# Mutations in a minibinder against an Azospirillum SPOR domain-containing protein

The target was a SPOR domain-containing protein from Azospirillum sp. TSO22-1.

Target sequence: MPQPPAAEPAAKAEPAAGGVQAQIGTYVSDARAAAEWERLKKRLSPVLDSYDPLYVPQTRSTDGRTLWLVRVGSFASRDEATRFCDEVKAKGHPDCKPILRP

Starting binder sequence: GNKMYSKLFIDYSSSYPYYEKLLKNKKKLYRIIRKRLKKYGLKVKRQIAYRDEYNLVVVETFLKKEISKKEAKKLIEELEEI

Predicted structure:
């Protein structure tokens, strides 16, 4: 059953405690965030293989729309998140940034 | 004022390189959106496309008349599947 967990929004998943995160994208729905995660796992292989995605809702101030951030974590430090993002960018995905206070 | 019912925020891919390709072809995107809205009797006053702070390609589409929030939401979802 290749059903994505789109029916379970990221707000139900608890982020990992105490950690720096890396944000690798923002999407208009949780379903699109999950689909893009799967695409990125293949495209960036094996960089994402040992991580689980975090889908974080965020309200865009201009119109109130809920957007879905895709994050990875936790990392023990900003340096670790930065090295992860360097690997992601080296594989051709430039949208990666450390998140120090999730 | 409040233009939620006469302005649509239509959001497309935030993934590199797709957002650059979409912006490079923004006139085509405007045409597709206008064509779809015309089927619902909606004329477009103007459009602007840009990449927002989340790297989404946003096409603001200003309508010549106001529509309900429910109609706008349905149209935006349909237009984003193009």
């Amino acid at each position: 059953m290749p059903q994505p967990p789109a029916a379970e929004p990221a707000a139900k998943a608890e982020p990992a405690a105490g950690g720096v995160q890396a944000q690798i994208g923002t999407y208009v729905s949780d379903a699109r965030a999950a689909a893009e995660w799967e695409r990125l796992k293949k495209r960036l292989s094996p960089v994402l293989d040992s991580y689980d995605p975090l889908y974080v809702p965020q309200t865009r101030s201009t119109d109130g729309r809920t957007l879905w951030l895709v994050r990875v974590g936790s990392f023990a430090s900003r340096d670790e998140a930065t090295r992860f993002c360097d690997e992601v960018k080296a594989k051709g995905h430039p949208d990666c940034k450390p998140i120090l206070r999730p | 004022g409040n233009k939620m019912y006469s302005k649509l925020f239509i959001d497309y891919s935030s993934s590199y390189p797709y957002y650059e390709k979409l912006l490079k072809n923004k006139k085509k995107l405007y045409r597709i959106i206008r064509k779809r809205l015309k089927k619902y009797g909606l004329k477009v006053k103007r459009q602007i496309a840009y990449r927002d702070e989340y790297n989404l390609v946003v096409v603001e589409t200003f309508l010549k008349k106001e529509i309900s929030k429910k109609e706008a939401k349905k149209l935006i979802e349909e237009l984003e599947e193009i």

All structures and binding outcomes below came from computational prediction, and none was measured.

## Val58Trp

The first step, Val58Trp in the binder's third strand, scored far below the starting design, which remained the incumbent (the best design so far). Valine had only grazed the target's Arg60, and the mutant could not be placed reliably on the target. The large indole ring may have lacked room.

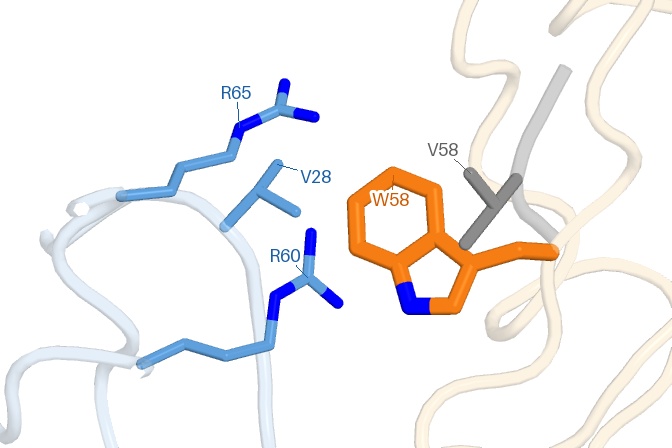
Val58Trp near the target's Val28, Arg60 and Arg65, with the old side chain gray, the new one orange and target residues blue. These views use one predicted model apiece and draw its polar contacts as dashes; some don't hold up in repeat predictions, and the text doesn't count them.

## Leu56Tyr

Leu56Tyr, in the same strand, came out far behind in the prediction. Leucine had rested against the target's Val28 and Leu67, whereas tyrosine gave no trustworthy complex. This hydrophobic patch probably suited a compact aliphatic side chain better than a longer, polar-tipped ring.

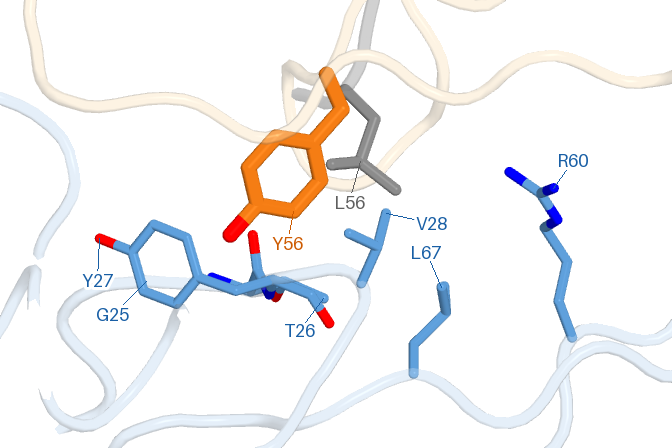
Leu56Tyr laid onto the earlier pose, near the target's Thr26, Val28 and Leu67.

## Ser14Trp, Ser15Tyr and Ile76Asp

The loop mutations Ser14Trp and Ser15Tyr, with Ile76Asp in the third helix, were computed to be unfavorable. Trp14 lay against the target's Arg32, replacing serine's faint contacts with Tyr27 and Asp95. However, Tyr15 lost serine's hydrogen bond to the target's Glu36, and Asp76 lost isoleucine's light touch on Arg65. The new aromatic contact apparently did not compensate.

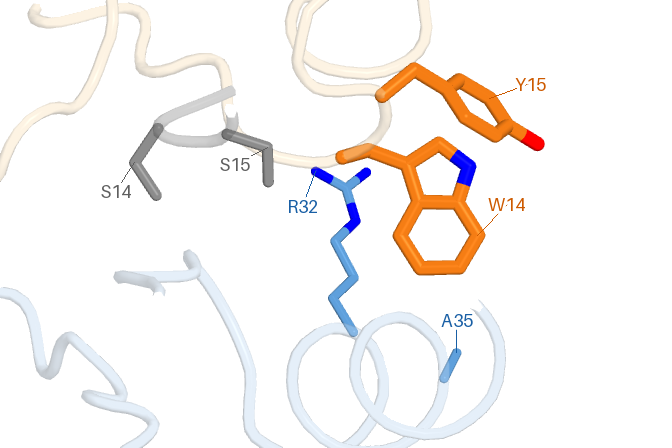
Ser14Trp and Ser15Tyr near the target's Arg32 and Ala35, with the old binder laid onto the new pose.

## Phe9Lys, Tyr18Ser and Ile76Asp

Combining Phe9Lys in the first strand, Tyr18Ser in a loop and Ile76Asp scored far below the incumbent. Phe9 had leaned on the target's Asp63 and Ile76 had brushed Arg65, while Tyr18 had no lasting partner on the target. Although the new charges looked complementary to those target residues, no dependable binding arrangement emerged, and the cause could not be assigned.

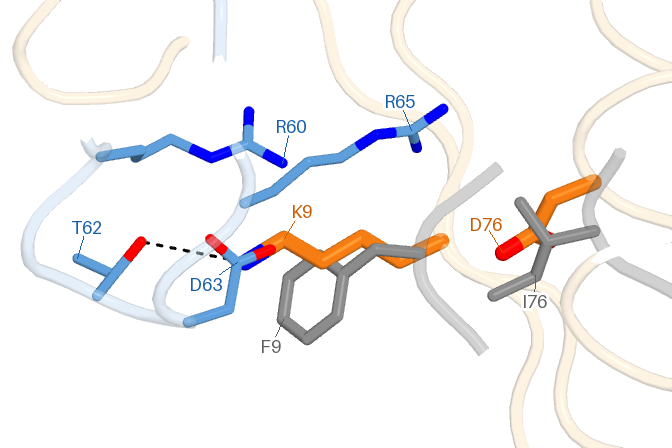
Phe9Lys and Ile76Asp near the target's Arg60, Asp63 and Arg65.

## Phe9Gln, Asp11Asn and Glu80Ser

Phe9Gln and Asp11Asn in the first strand, with Glu80Ser in the third helix, were computed to be strongly unfavorable, and the mutant's placement was uncertain. Asp11 had formed salt bridges with the target's Arg60 and Arg65. Glu80 had also paired with Arg65 and made a backbone hydrogen bond with Arg32. Removing both charges and the Phe9 ring beside the target's Asp63 may have taken away too much at once.

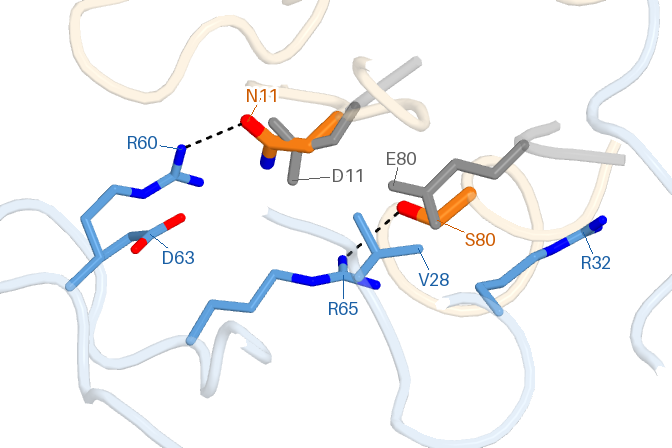
Asp11Asn and Glu80Ser near the target's Arg32, Arg60 and Arg65.

## Phe9Tyr, Tyr18Phe and Tyr54Trp

Phe9Tyr, Tyr18Phe and the loop mutation Tyr54Trp came out behind in the prediction. Tyr54 had nestled among the target's Thr26, Gln58, Arg60 and Leu67, hydrogen-bonding to Gln58. Tryptophan kept these neighbors, reached Leu69 and exchanged that bond for a backbone hydrogen bond with Thr26. Tyr9 lost contact with the target's Asp63, and position 18 stayed uninvolved. Either lost interaction could have contributed.

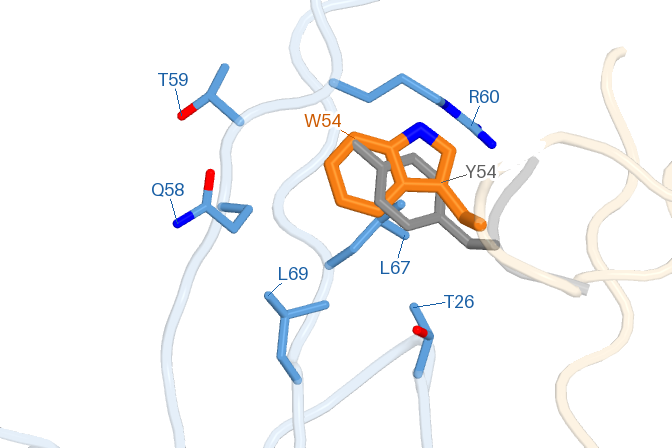
Tyr54Trp among the target's Thr26, Gln58, Arg60, Leu67 and Leu69.

## Asp11Glu, Tyr16Thr and Tyr54Asp

The step combining Asp11Glu, Tyr16Thr and Tyr54Asp scored below the incumbent. Glu11 kept the salt bridges to the target's Arg60 and Arg65. In the loop, Thr16 hydrogen-bonded to the target's Glu36, replacing tyrosine's contact with Pro94 and backbone hydrogen bond with Arg43. Asp54 only skimmed the surface that the aromatic ring had covered, a plausible cost. The binder also shifted, and its Asp52 lost a salt bridge to Arg60.

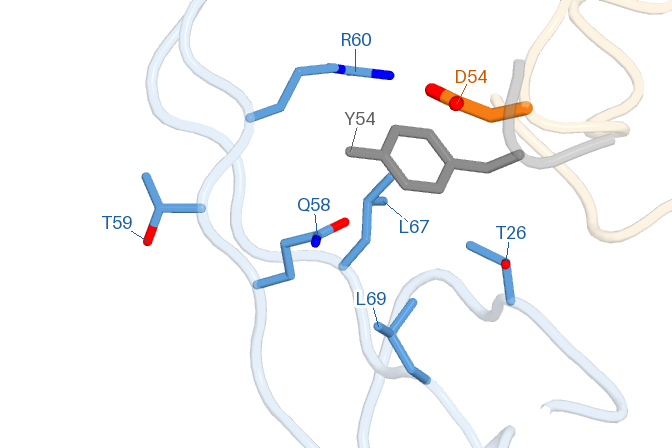
Tyr54Asp near the target's Thr26, Gln58, Arg60 and Leu67.

## Asp11Ser

Asp11Ser alone came out far ahead in the prediction and became the incumbent. A hydrogen bond to the target's Arg60 replaced the salt bridges to Arg60 and Arg65, so a tally of charge pairs would not have explained the result. A small, neutral hydroxyl may have fitted better and been less costly to shield from water, while the binder's Asp52 and Glu80 could still supply negative charge.

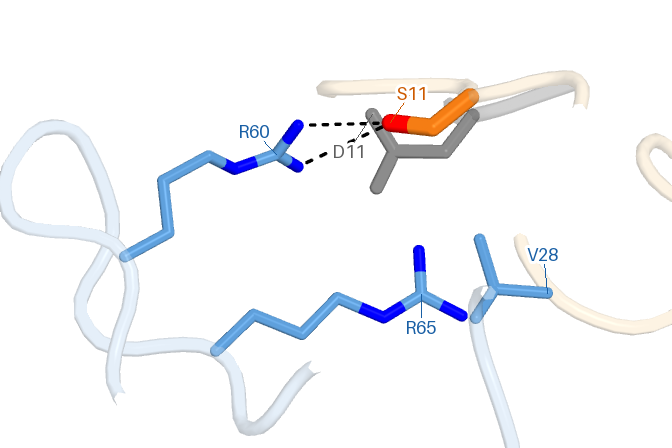
Asp11Ser near the target's Val28, Arg60 and Arg65.

## Phe9Ile, Ile76Arg and Glu81Lys

Phe9Ile, with Ile76Arg and Glu81Lys in the third helix, scored about level with the incumbent and was not retained. Ile9 preserved the contact with the target's Asp63. Arg76 lay against the like-charged target Arg65, Lys81 gave up glutamate's salt bridge to Arg32, and the binder's Tyr16 left Pro94. The contacts did not explain why these apparent losses were tolerated.

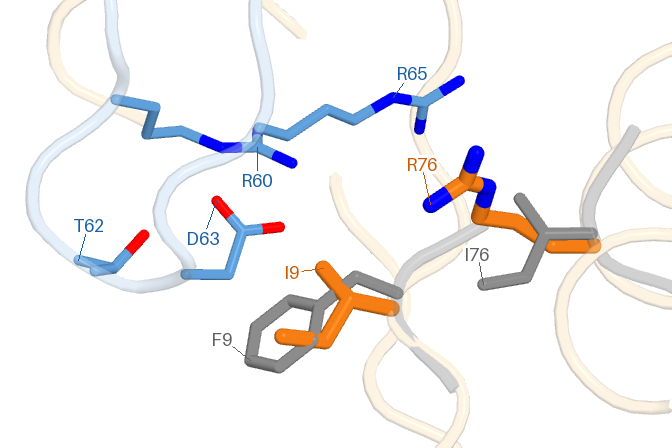
Phe9Ile and Ile76Arg near the target's Arg60, Asp63 and Arg65.

## Ser11Trp, Tyr16Val and Tyr54Ser

Together, Ser11Trp, Tyr16Val and Tyr54Ser came out far behind in the prediction, with no credible docked structure. They removed the hydroxyl bonded to the target's Arg60, the ring touching Pro94, and the ring spanning Thr26, Gln58, Arg60, Leu67 and Leu69. Crowding at position 11 and lost packing at 54 were both plausible causes.

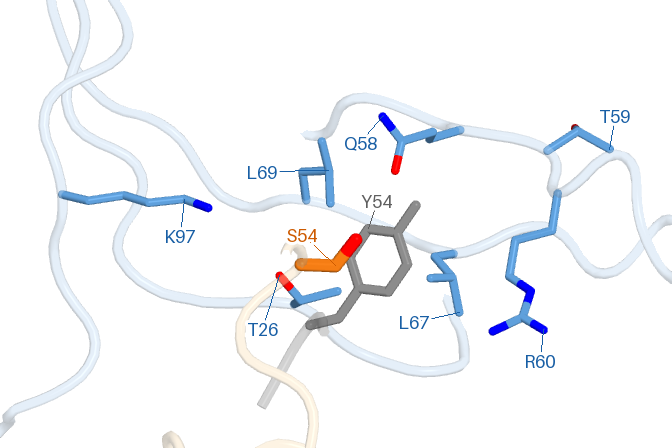
Tyr54Ser near the target's Thr26, Gln58, Arg60, Leu67 and Leu69.

## Ser13Glu, Ser14Arg and Val58Asp

Ser13Glu and Ser14Arg in the loop, with Val58Asp, were computed to be unfavorable. Glu13 kept serine's contact with the target's Tyr27 and added a salt bridge to Arg32. Asp58 paired with the target's Arg60, which the binder's Phe9 now also touched, while position 14 remained unengaged. These gains did not account for the decline; burying charges or placing aspartate in a strand may have carried a cost.

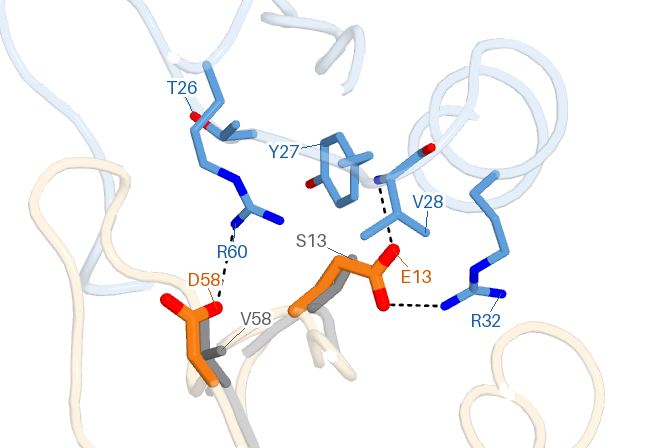
Ser13Glu and Val58Asp near the target's Tyr27, Arg32 and Arg60.

## Ser14Pro, Ser15Asp and Lys69Glu

Ser14Pro and Ser15Asp, with Lys69Glu in the third helix, scored above the incumbent, and all three were carried forward. The serines had been largely idle, with Ser15 just reaching the target's His93. Pro14 now sat against the target's Tyr27, and Asp15 contacted Tyr27, Glu36 and Arg32, forming a salt bridge with the arginine. Position 69 stayed clear of the target, and the binder's Tyr16 lost Pro94. Proline may have stiffened the loop and positioned the aspartate, although this step did not separate their contributions.

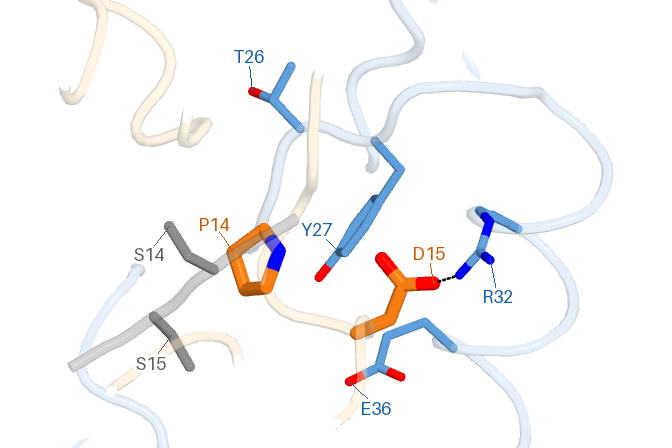
Ser14Pro and Ser15Asp near the target's Tyr27, Arg32 and Glu36, with the old binder laid onto the new pose.

## Phe9Val, Asp52Leu and Asn55Asp

The strand mutations Phe9Val, Asp52Leu and Asn55Asp scored far below the new incumbent. Val9 only grazed the target's Asp63, and Asp55 lost asparagine's faint contact with the target's Asp95, possibly through repulsion. Leu52 still touched the target's Arg60 but could not form a salt bridge, and the binder's Tyr54 lost contact with that arginine. Disruption around Arg60 was a likely contributor.

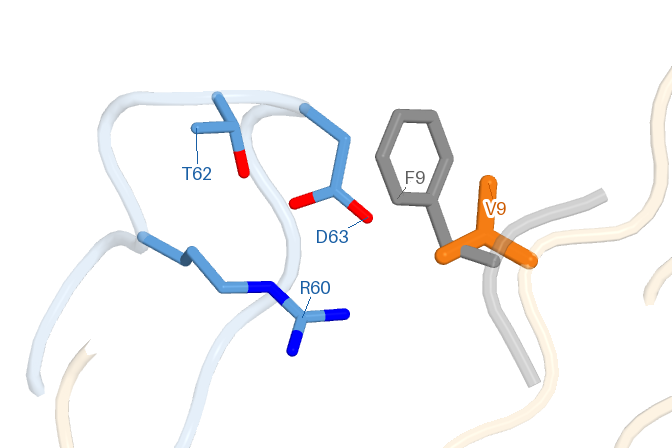
Phe9Val near the target's Arg60, Thr62 and Asp63.

## Phe9Ile

Phe9Ile alone was computed to be roughly neutral and was not adopted. Isoleucine rested on the target's Asp63 as phenylalanine had, suggesting that an aromatic ring was unnecessary there.

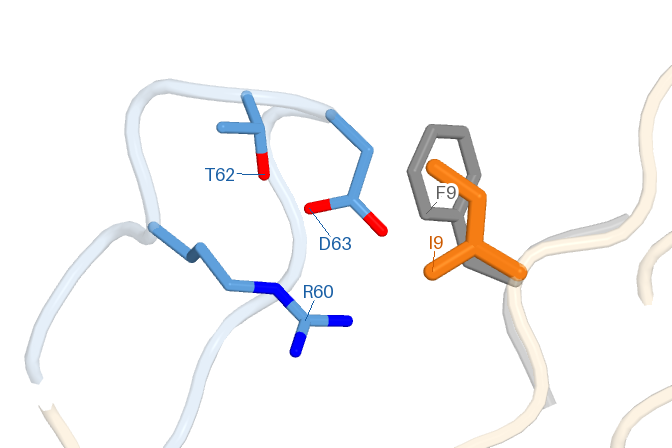
Phe9Ile beside the target's Arg60, Thr62 and Asp63.

## Ser11Ala

Ser11Ala was computed to be strongly unfavorable. Alanine lost the hydrogen bond to the target's Arg60 and made only marginal contacts with Val28, Arg60 and Arg65. Since the mutation removed just a hydroxyl, serine's advantage appeared to depend on that polar group and not on small size alone.

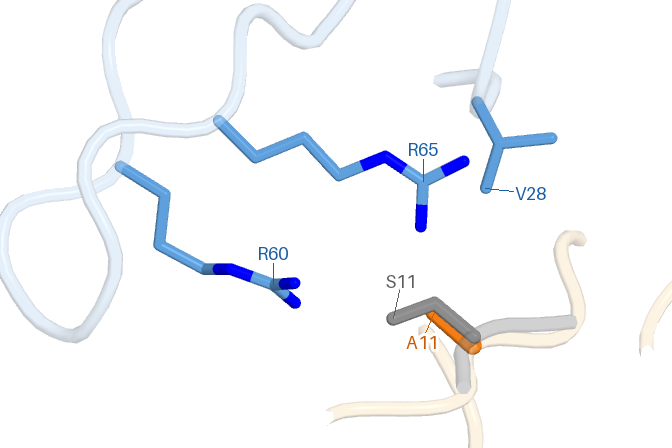
Ser11Ala near the target's Val28, Arg60 and Arg65.

## Phe9Met, Ser13Ala and Glu80Ala

In the prediction, Phe9Met, Ser13Ala and Glu80Ala came out behind. Met9 maintained contact with the target's Asp63. Ala13 still touched the target's Tyr27 but lost serine's hydrogen bond to the Val28 backbone, and Ala80 lost the salt bridge to Arg65. The binder's Pro14 also parted from Tyr27, and Asp15 no longer nestled against Arg32. The missing polar anchors offered the simplest explanation.

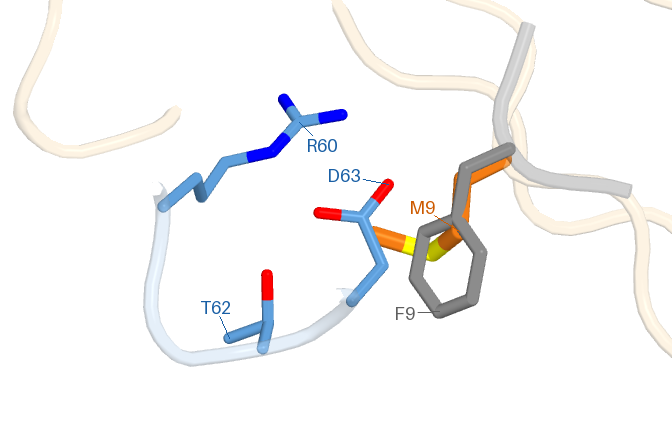
Phe9Met near the target's Arg60, Thr62 and Asp63.

## Asp15Gln

Asp15Gln scored below the incumbent and was discarded. Glutamine merely brushed the target's Glu36 and Arg39, losing aspartate's salt bridge to Arg32 and contact with Tyr27. The binder's Pro14 also left Tyr27, suggesting that the short acidic side chain had helped seat the whole loop.

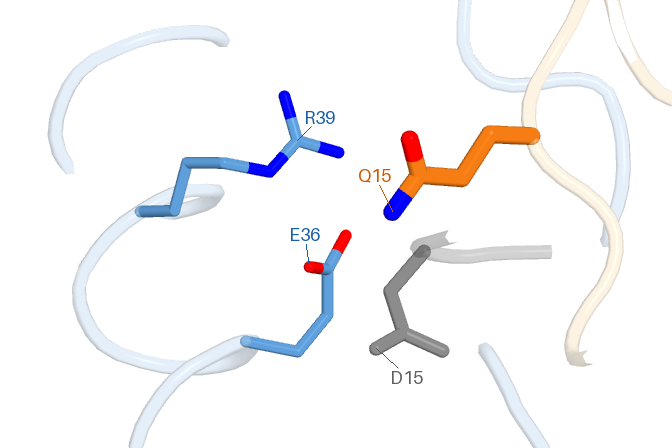
Asp15Gln near the target's Glu36 and Arg39, with the old binder laid onto the new pose.

## Final design and target preferences

The best design carried Asp11Ser, Ser14Pro, Ser15Asp and Lys69Glu. It scored far above the starting design, and its interface was predicted with confidence.

Final binder sequence: GNKMYSKLFISYSPDYPYYEKLLKNKKKLYRIIRKRLKKYGLKVKRQIAYRDEYNLVVVETFLKKEISEKEAKKLIEELEEI

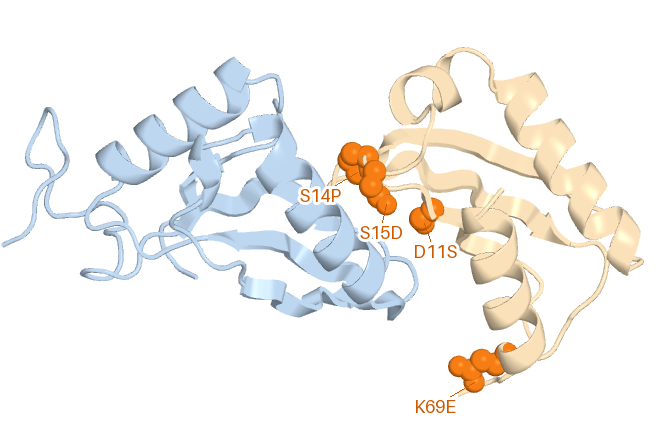
The final complex, with the target pale blue, the binder pale orange and side chains differing from the start as orange spheres.

The predictions favored a binder that met the target's Arg60 with a small hydroxyl at position 11, alongside an acid at 52. They favored leucine at 56 against the target's Thr26, Val28 and Leu67. Tyrosine at 54 covered the adjoining strand surface, although it was only replaced in combinations. Phenylalanine or isoleucine served at position 9 beside the target's Asp63.

In the binder's loop, the favored arrangement had Ser13 bonded to the target's Val28 backbone, Pro14 against Tyr27, and Asp15 paired with Arg32. The binder's Glu80 and Glu81 added salt bridges to Arg65 and Arg32, though the latter appeared dispensable in one combination.

The predictions argued against tyrosine at 56, tryptophan at 58, alanine or aspartate at 11, and glutamine at 15. Additional salt bridges did not reliably help, even on this arginine-rich surface, where the placement of a polar group seemed to matter more than charge alone.